The target is a thioesterase domain-containing protein from the Terrabacteria group, possibly a single domain of the full protein.

Target sequence: MVAELDEKLARRAMKNVTAQAEMASLRITEAAPGRIAFAIDAPNTVANYHGSVHGGFLATLLEVAAGMVATTLDLNNVALTSAVNFIKRAPVGPLIVRGEVSHAGRSTIVSRCRVEAPDGKLLTEATFTLFVLPPEE

Starting minibinder: SALLREAEGGPGYEEVREAVRRKARYALWEAERALEDQGNEEASDELRELRVALLSGKVPNAEIVRQIRELRRKYRISDERISELLQKAIELLQ

Everything said here about structures and binding comes from computational prediction rather than measurement.

## Round 1: L55W

With L55W, the binder ranks far worse than the starting design. L55, on the binder's third helix, lies against the target's L9, R12 and D74. With tryptophan there, the binder can no longer be placed reliably on the target. The likely reading is that leucine fits a confined space that cannot take a broad, rigid indole ring. The starting sequence remains the working design.

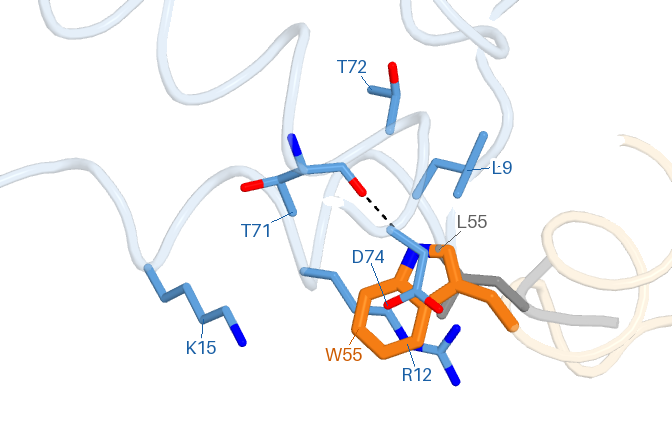
L55W is shown with the old side chain in gray, the new one in orange, and target residues, including L9, R12 and D74, in blue. The close-ups each come from a single predicted structure, whose polar contacts are dashed; the text goes by what most predictions agree on, which may be fewer bonds.

## Round 2: R33W

R33W lowers predicted affinity sharply and is dropped. R33, on the binder's second helix, rests against the target's R106 and hydrogen-bonds to its backbone, despite their shared positive charge. Tryptophan removes that repulsion, yet the modelled complex becomes uncertain. The backbone bond and the fit of arginine may be worth more than the like charges cost.

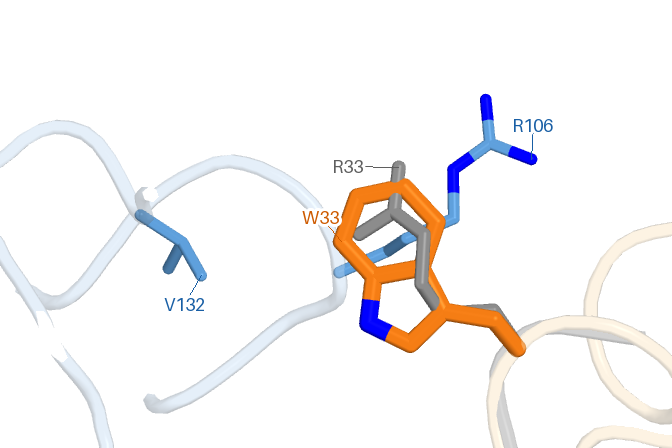
R33W is shown beside the target's R106 and V132.

## Round 3: R48L

Predicted binding is much weaker with R48L, so arginine stays. From the third helix, the binder's R48 touches the target's A104 and donates a hydrogen bond to its backbone. Leucine is shorter and has no side-chain donor, which may explain why no dependable binding arrangement emerges.

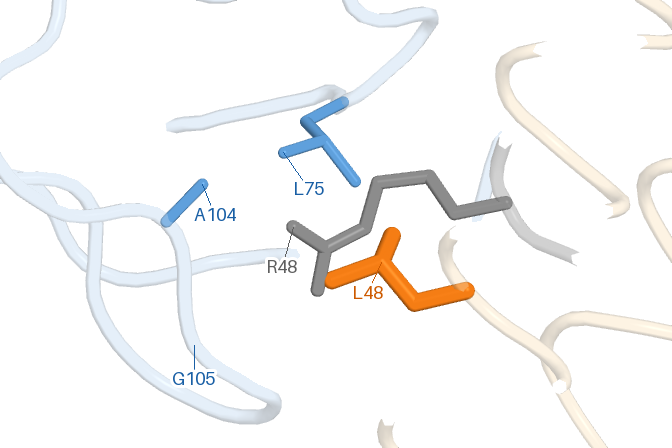
R48L is shown with the target's L75, A104 and G105.

## Round 4: E18K

E18K leaves predicted affinity about the same. The binder's E18, on the second helix, forms a salt bridge with the target's K8, whereas lysine makes no lasting contact with the target. Since even a charge reversal is tolerated, this bridge probably contributes little, as is common for ion pairs exposed to water. The working design keeps E18.

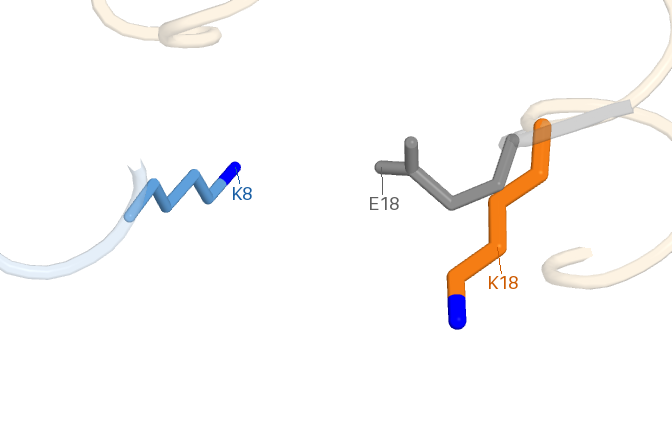
E18K is shown near the target's K8.

## Round 5: R33L

The R33L variant ranks far worse and is set aside. Leucine cannot replace arginine's hydrogen bond to the backbone of the target's R106, and the binder's position becomes unclear. Leucine is much smaller than tryptophan, so excess bulk alone seems an unlikely explanation for both results at this position.

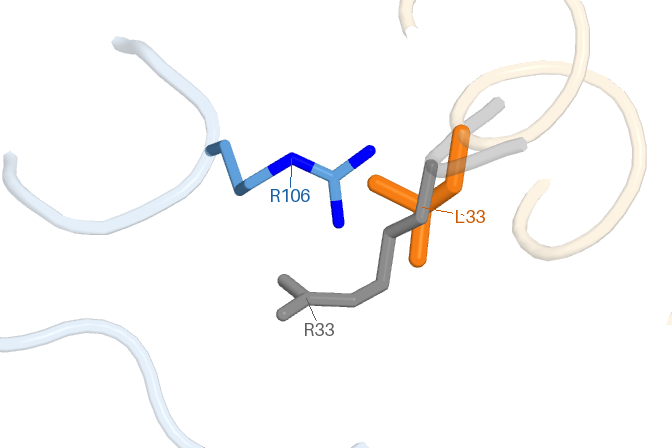
R33L is shown next to the target's R106.

## Round 6: R33K

R33K is expected to hurt binding, though less than R33W or R33L. Lysine keeps the positive charge and a flexible chain, but the prediction still does not settle on a clear complex. Its shorter reach and single amino group may be a poor match for the contacts that arginine's flat guanidinium group makes with the target's R106. R33 is retained.

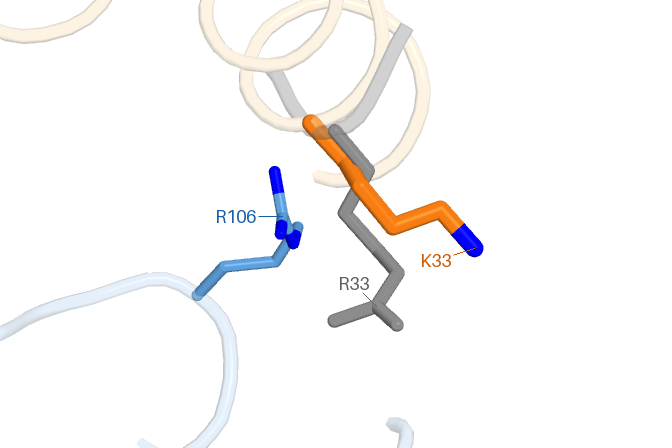
R33K is shown alongside the target's R106.

## Round 7: E36F

Predicted affinity increases with E36F, which joins the working design. Both side chains, on the binder's second helix, lie against the target's R106. Phenylalanine gives up a negative charge but offers an aromatic face, a good partner for arginine's hydrocarbon stem and charged tip. The binder's R48 also gains a hydrogen bond to the backbone of the target's G105, so a closer fit along this loop may contribute.

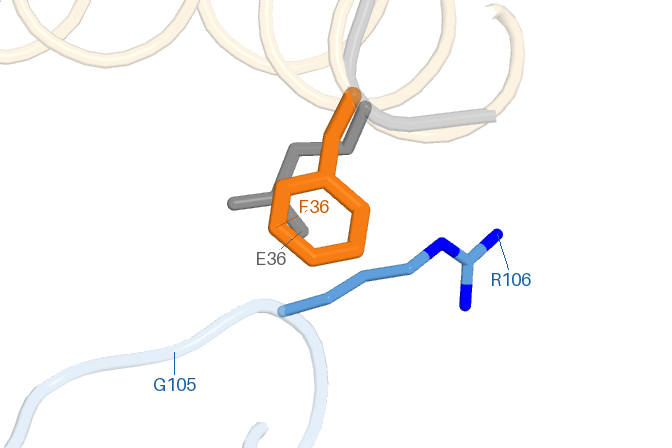
E36F is shown with the target's G105 and R106.

## Round 8: R48F

With R48F, predicted affinity decreases steeply, and the substitution is discarded. In the working design, the binder's R48 leans on the target's L75 and hydrogen-bonds to the backbones of A104 and G105. Phenylalanine yields no trustworthy model of the complex. A ring could in principle suit the target's L75, but it cannot supply those hydrogen bonds.

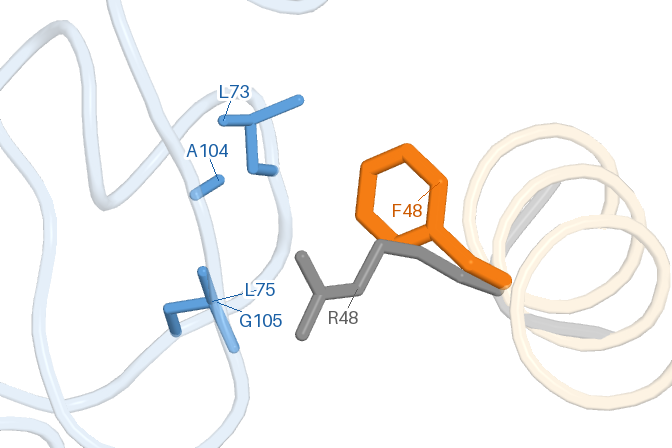
R48F, laid onto the earlier design's pose, is shown with the target's L73, L75, A104 and G105.

## Round 9: L55R

L55R ranks far worse, so leucine stays. The binder loses its well-defined placement, as it does with tryptophan. Arginine might seem a natural partner for the target's D74, but the spot that leucine fills also borders the target's nonpolar L9 and positive R12. Both substitutions are larger than leucine, suggesting a limit on size, to which arginine may add charge repulsion.

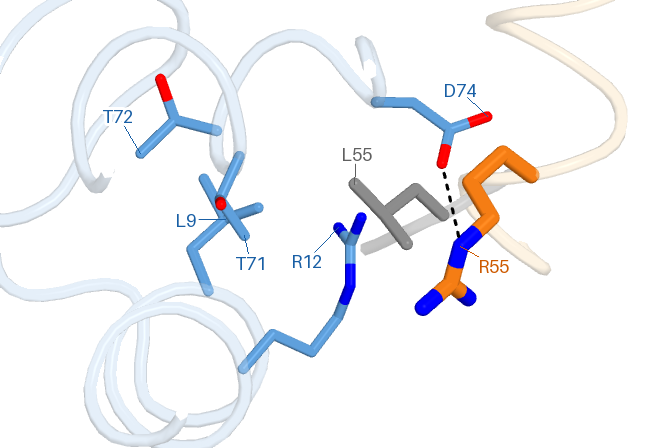
L55R is shown among the target's L9, R12, T71, T72 and D74.

## Round 10: R33Y

Predicted binding is again much weaker with R33Y, and the working design is unchanged. Tyrosine has a hydroxyl that can donate a hydrogen bond, yet how this variant sits on the target is unresolved. A donor on a rigid ring probably cannot approach the backbone of the target's R106 as flexible arginine does.

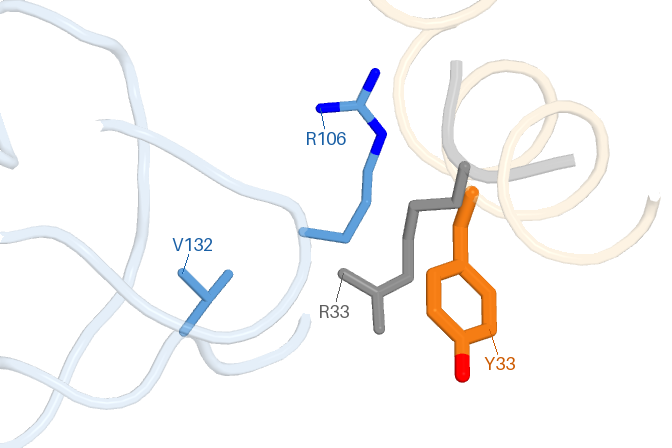
R33Y is shown near the target's R106 and V132.

## Round 11: R48I

R48I is expected to hurt binding greatly and is not kept. Arginine's contacts with the target's L75, A104 and G105 give way to an ill-defined complex. Leucine, phenylalanine and isoleucine differ in shape, but all lack a side-chain donor, pointing to backbone hydrogen bonding as the likely requirement at binder position 48.

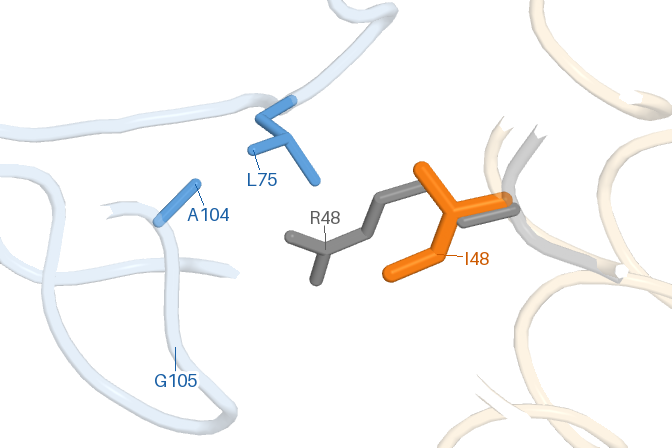
R48I is shown beside the target's L75, A104 and G105.

## Round 12: R51E

Predicted affinity is far lower with R51E, so R51 remains. This arginine, on the binder's third helix, hydrogen-bonds to the backbones of the target's L73 and D74 and forms a salt bridge with D74. With glutamate, no convincing complex is predicted. The substitution removes the donors and would bring a negative charge toward an aspartate, and this round cannot separate those effects.

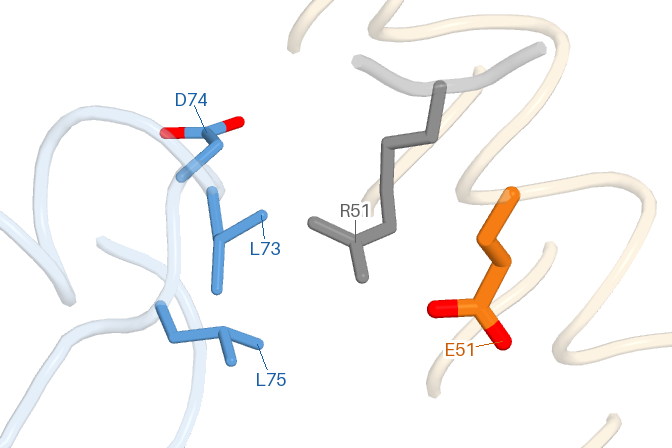
R51E is shown with the target's L73, D74 and L75.

## Round 13: K58R

The K58R variant ranks about level with the working design and is not adopted. K58, in the binder loop after the third helix, only grazes the target's D6 at this stage, and arginine just brushes the target's L5. The binder's D37 also stops resting against the target's R106, with no evident net cost. Such light contact probably leaves little to choose between two positive side chains.

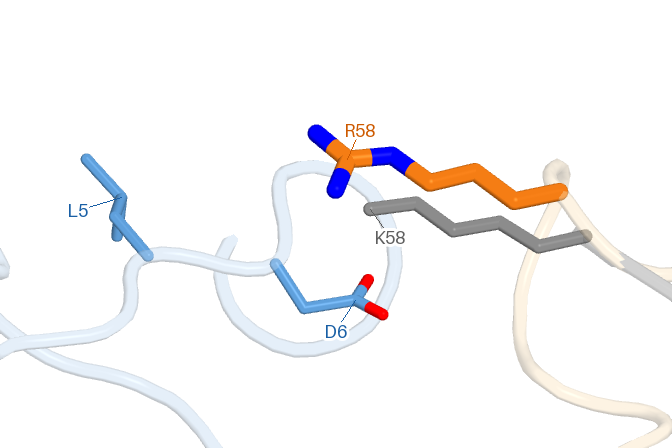
K58R is shown near the target's L5 and D6.

## Round 14: R33Q

R33Q ranks worse, and arginine is kept. Glutamine still touches the target's R106 but lacks the hydrogen bond to its backbone. Elsewhere, the binder's R21 is no longer close to the target's like-charged K8. Easing these repulsions apparently does not make up for the lost bond. The penalty is milder than with tryptophan, leucine or tyrosine, as it is for lysine, suggesting that a flexible polar chain partly fills arginine's role.

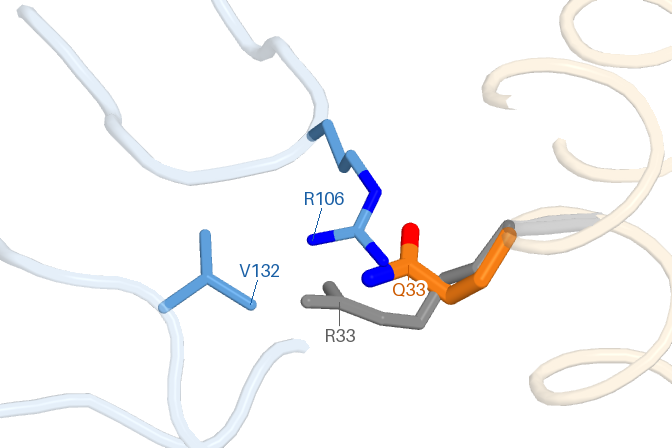
R33Q is shown next to the target's R106 and V132.

## Round 15: S56R

Predicted binding is much stronger with S56R, which is carried forward alongside E36F. The binder's S56, at the end of the third helix, makes only glancing contact with the target's D6 and K8. Arginine reaches farther, forming salt bridges with the target's E4 and D6 and lying against its L9 and P33. The gain plausibly draws on both parts of the side chain: the tip pairs with acids while the stem covers nonpolar surface.

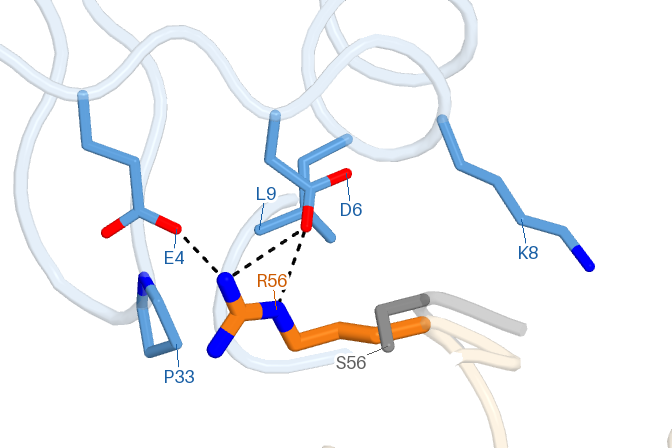
S56R is shown among the target's E4, D6, K8, L9 and P33.

## Round 16: Q38I

Q38I makes essentially no difference to predicted affinity. Neither glutamine nor isoleucine at this position on the binder's second helix stays in contact with the target, so the extra nonpolar surface presumably has nothing there to engage. The working design keeps Q38.

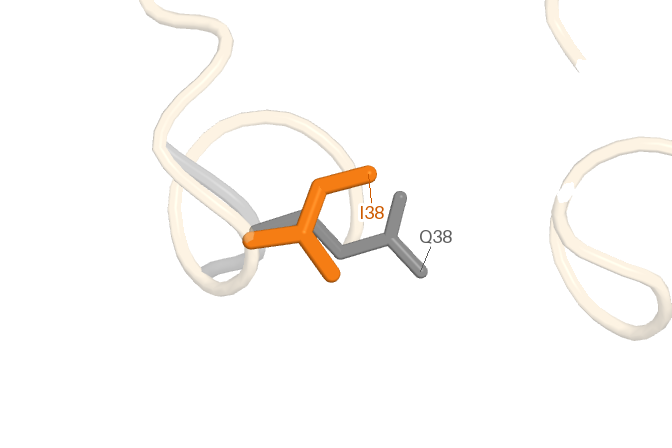
Q38I is shown with no target residue close enough to be drawn.

## Round 17: S44A

Predicted affinity is higher with S44A, and it enters the working design. Neither serine nor alanine at this position on the binder's third helix makes sustained contact with the target, so direct contacts do not explain the gain. The binder's F36 does newly touch the target's G105. Alanine favors helices more than serine does and may steady the local structure, but this is conjecture.

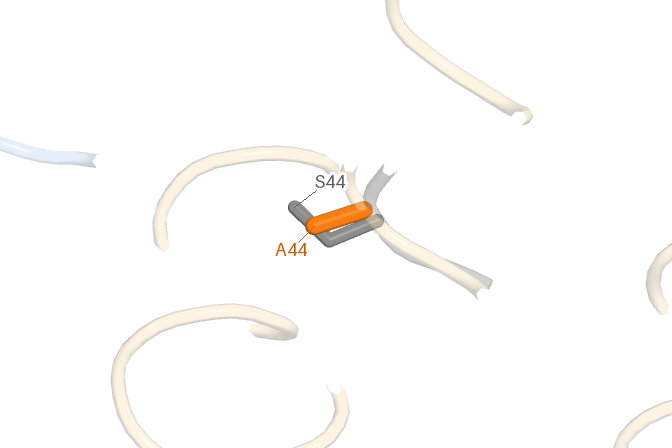
S44A is shown with no target residue near enough to appear.

## The final design

The best design overall carries E36F/S44A/S56R. It ranks far better than the start, and its interface is predicted with confidence.

Final sequence: SALLREAEGGPGYEEVREAVRRKARYALWEAERALFDQGNEEAADELRELRVALLRGKVPNAEIVRQIRELRRKYRISDERISELLQKAIELLQ

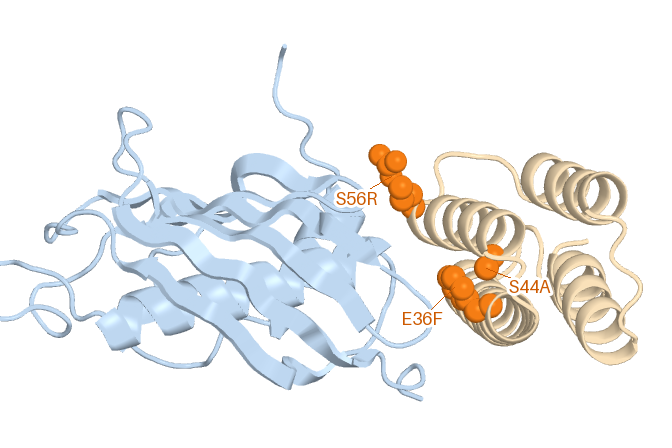
The whole final complex is shown with the target in pale blue, the binder in pale orange, and side chains that differ from the start as orange spheres.

## What the target wants from a binder

The predictions favor arginines that reach exposed target backbone: binder R33 to target R106, R48 to A104 and G105, and R51 to L73 and D74, where it also makes a salt bridge. Every replacement tried at these positions lowers predicted affinity. They argue against nonpolar or aromatic residues at 33 and 48 and against charge reversal at 51, and even lysine and glutamine fall short at 33.

Binder position 55 favors compact, nonpolar leucine over the larger tryptophan or arginine. Position 56 favors a long, positive side chain that spans the target's L9 and P33 and reaches its E4 and D6, the largest predicted gain. Phenylalanine is preferred at binder position 36, against the target's G105 and R106, and alanine at 44, probably for an indirect reason.

The modelled interface also pairs the binder's R25 and D37 with the target's D74 and R106, sets binder Y26 and W29 against the target's P134–P135 stretch, and places binder V52 against target P33 and L73, although these positions are untested. The substitutions tried at binder positions 18, 38 and 58 matter little. Overall, the predictions favor preserving the backbone hydrogen bonds and the fit of the binder's L55, then adding contact where a side chain can reach complementary target surface.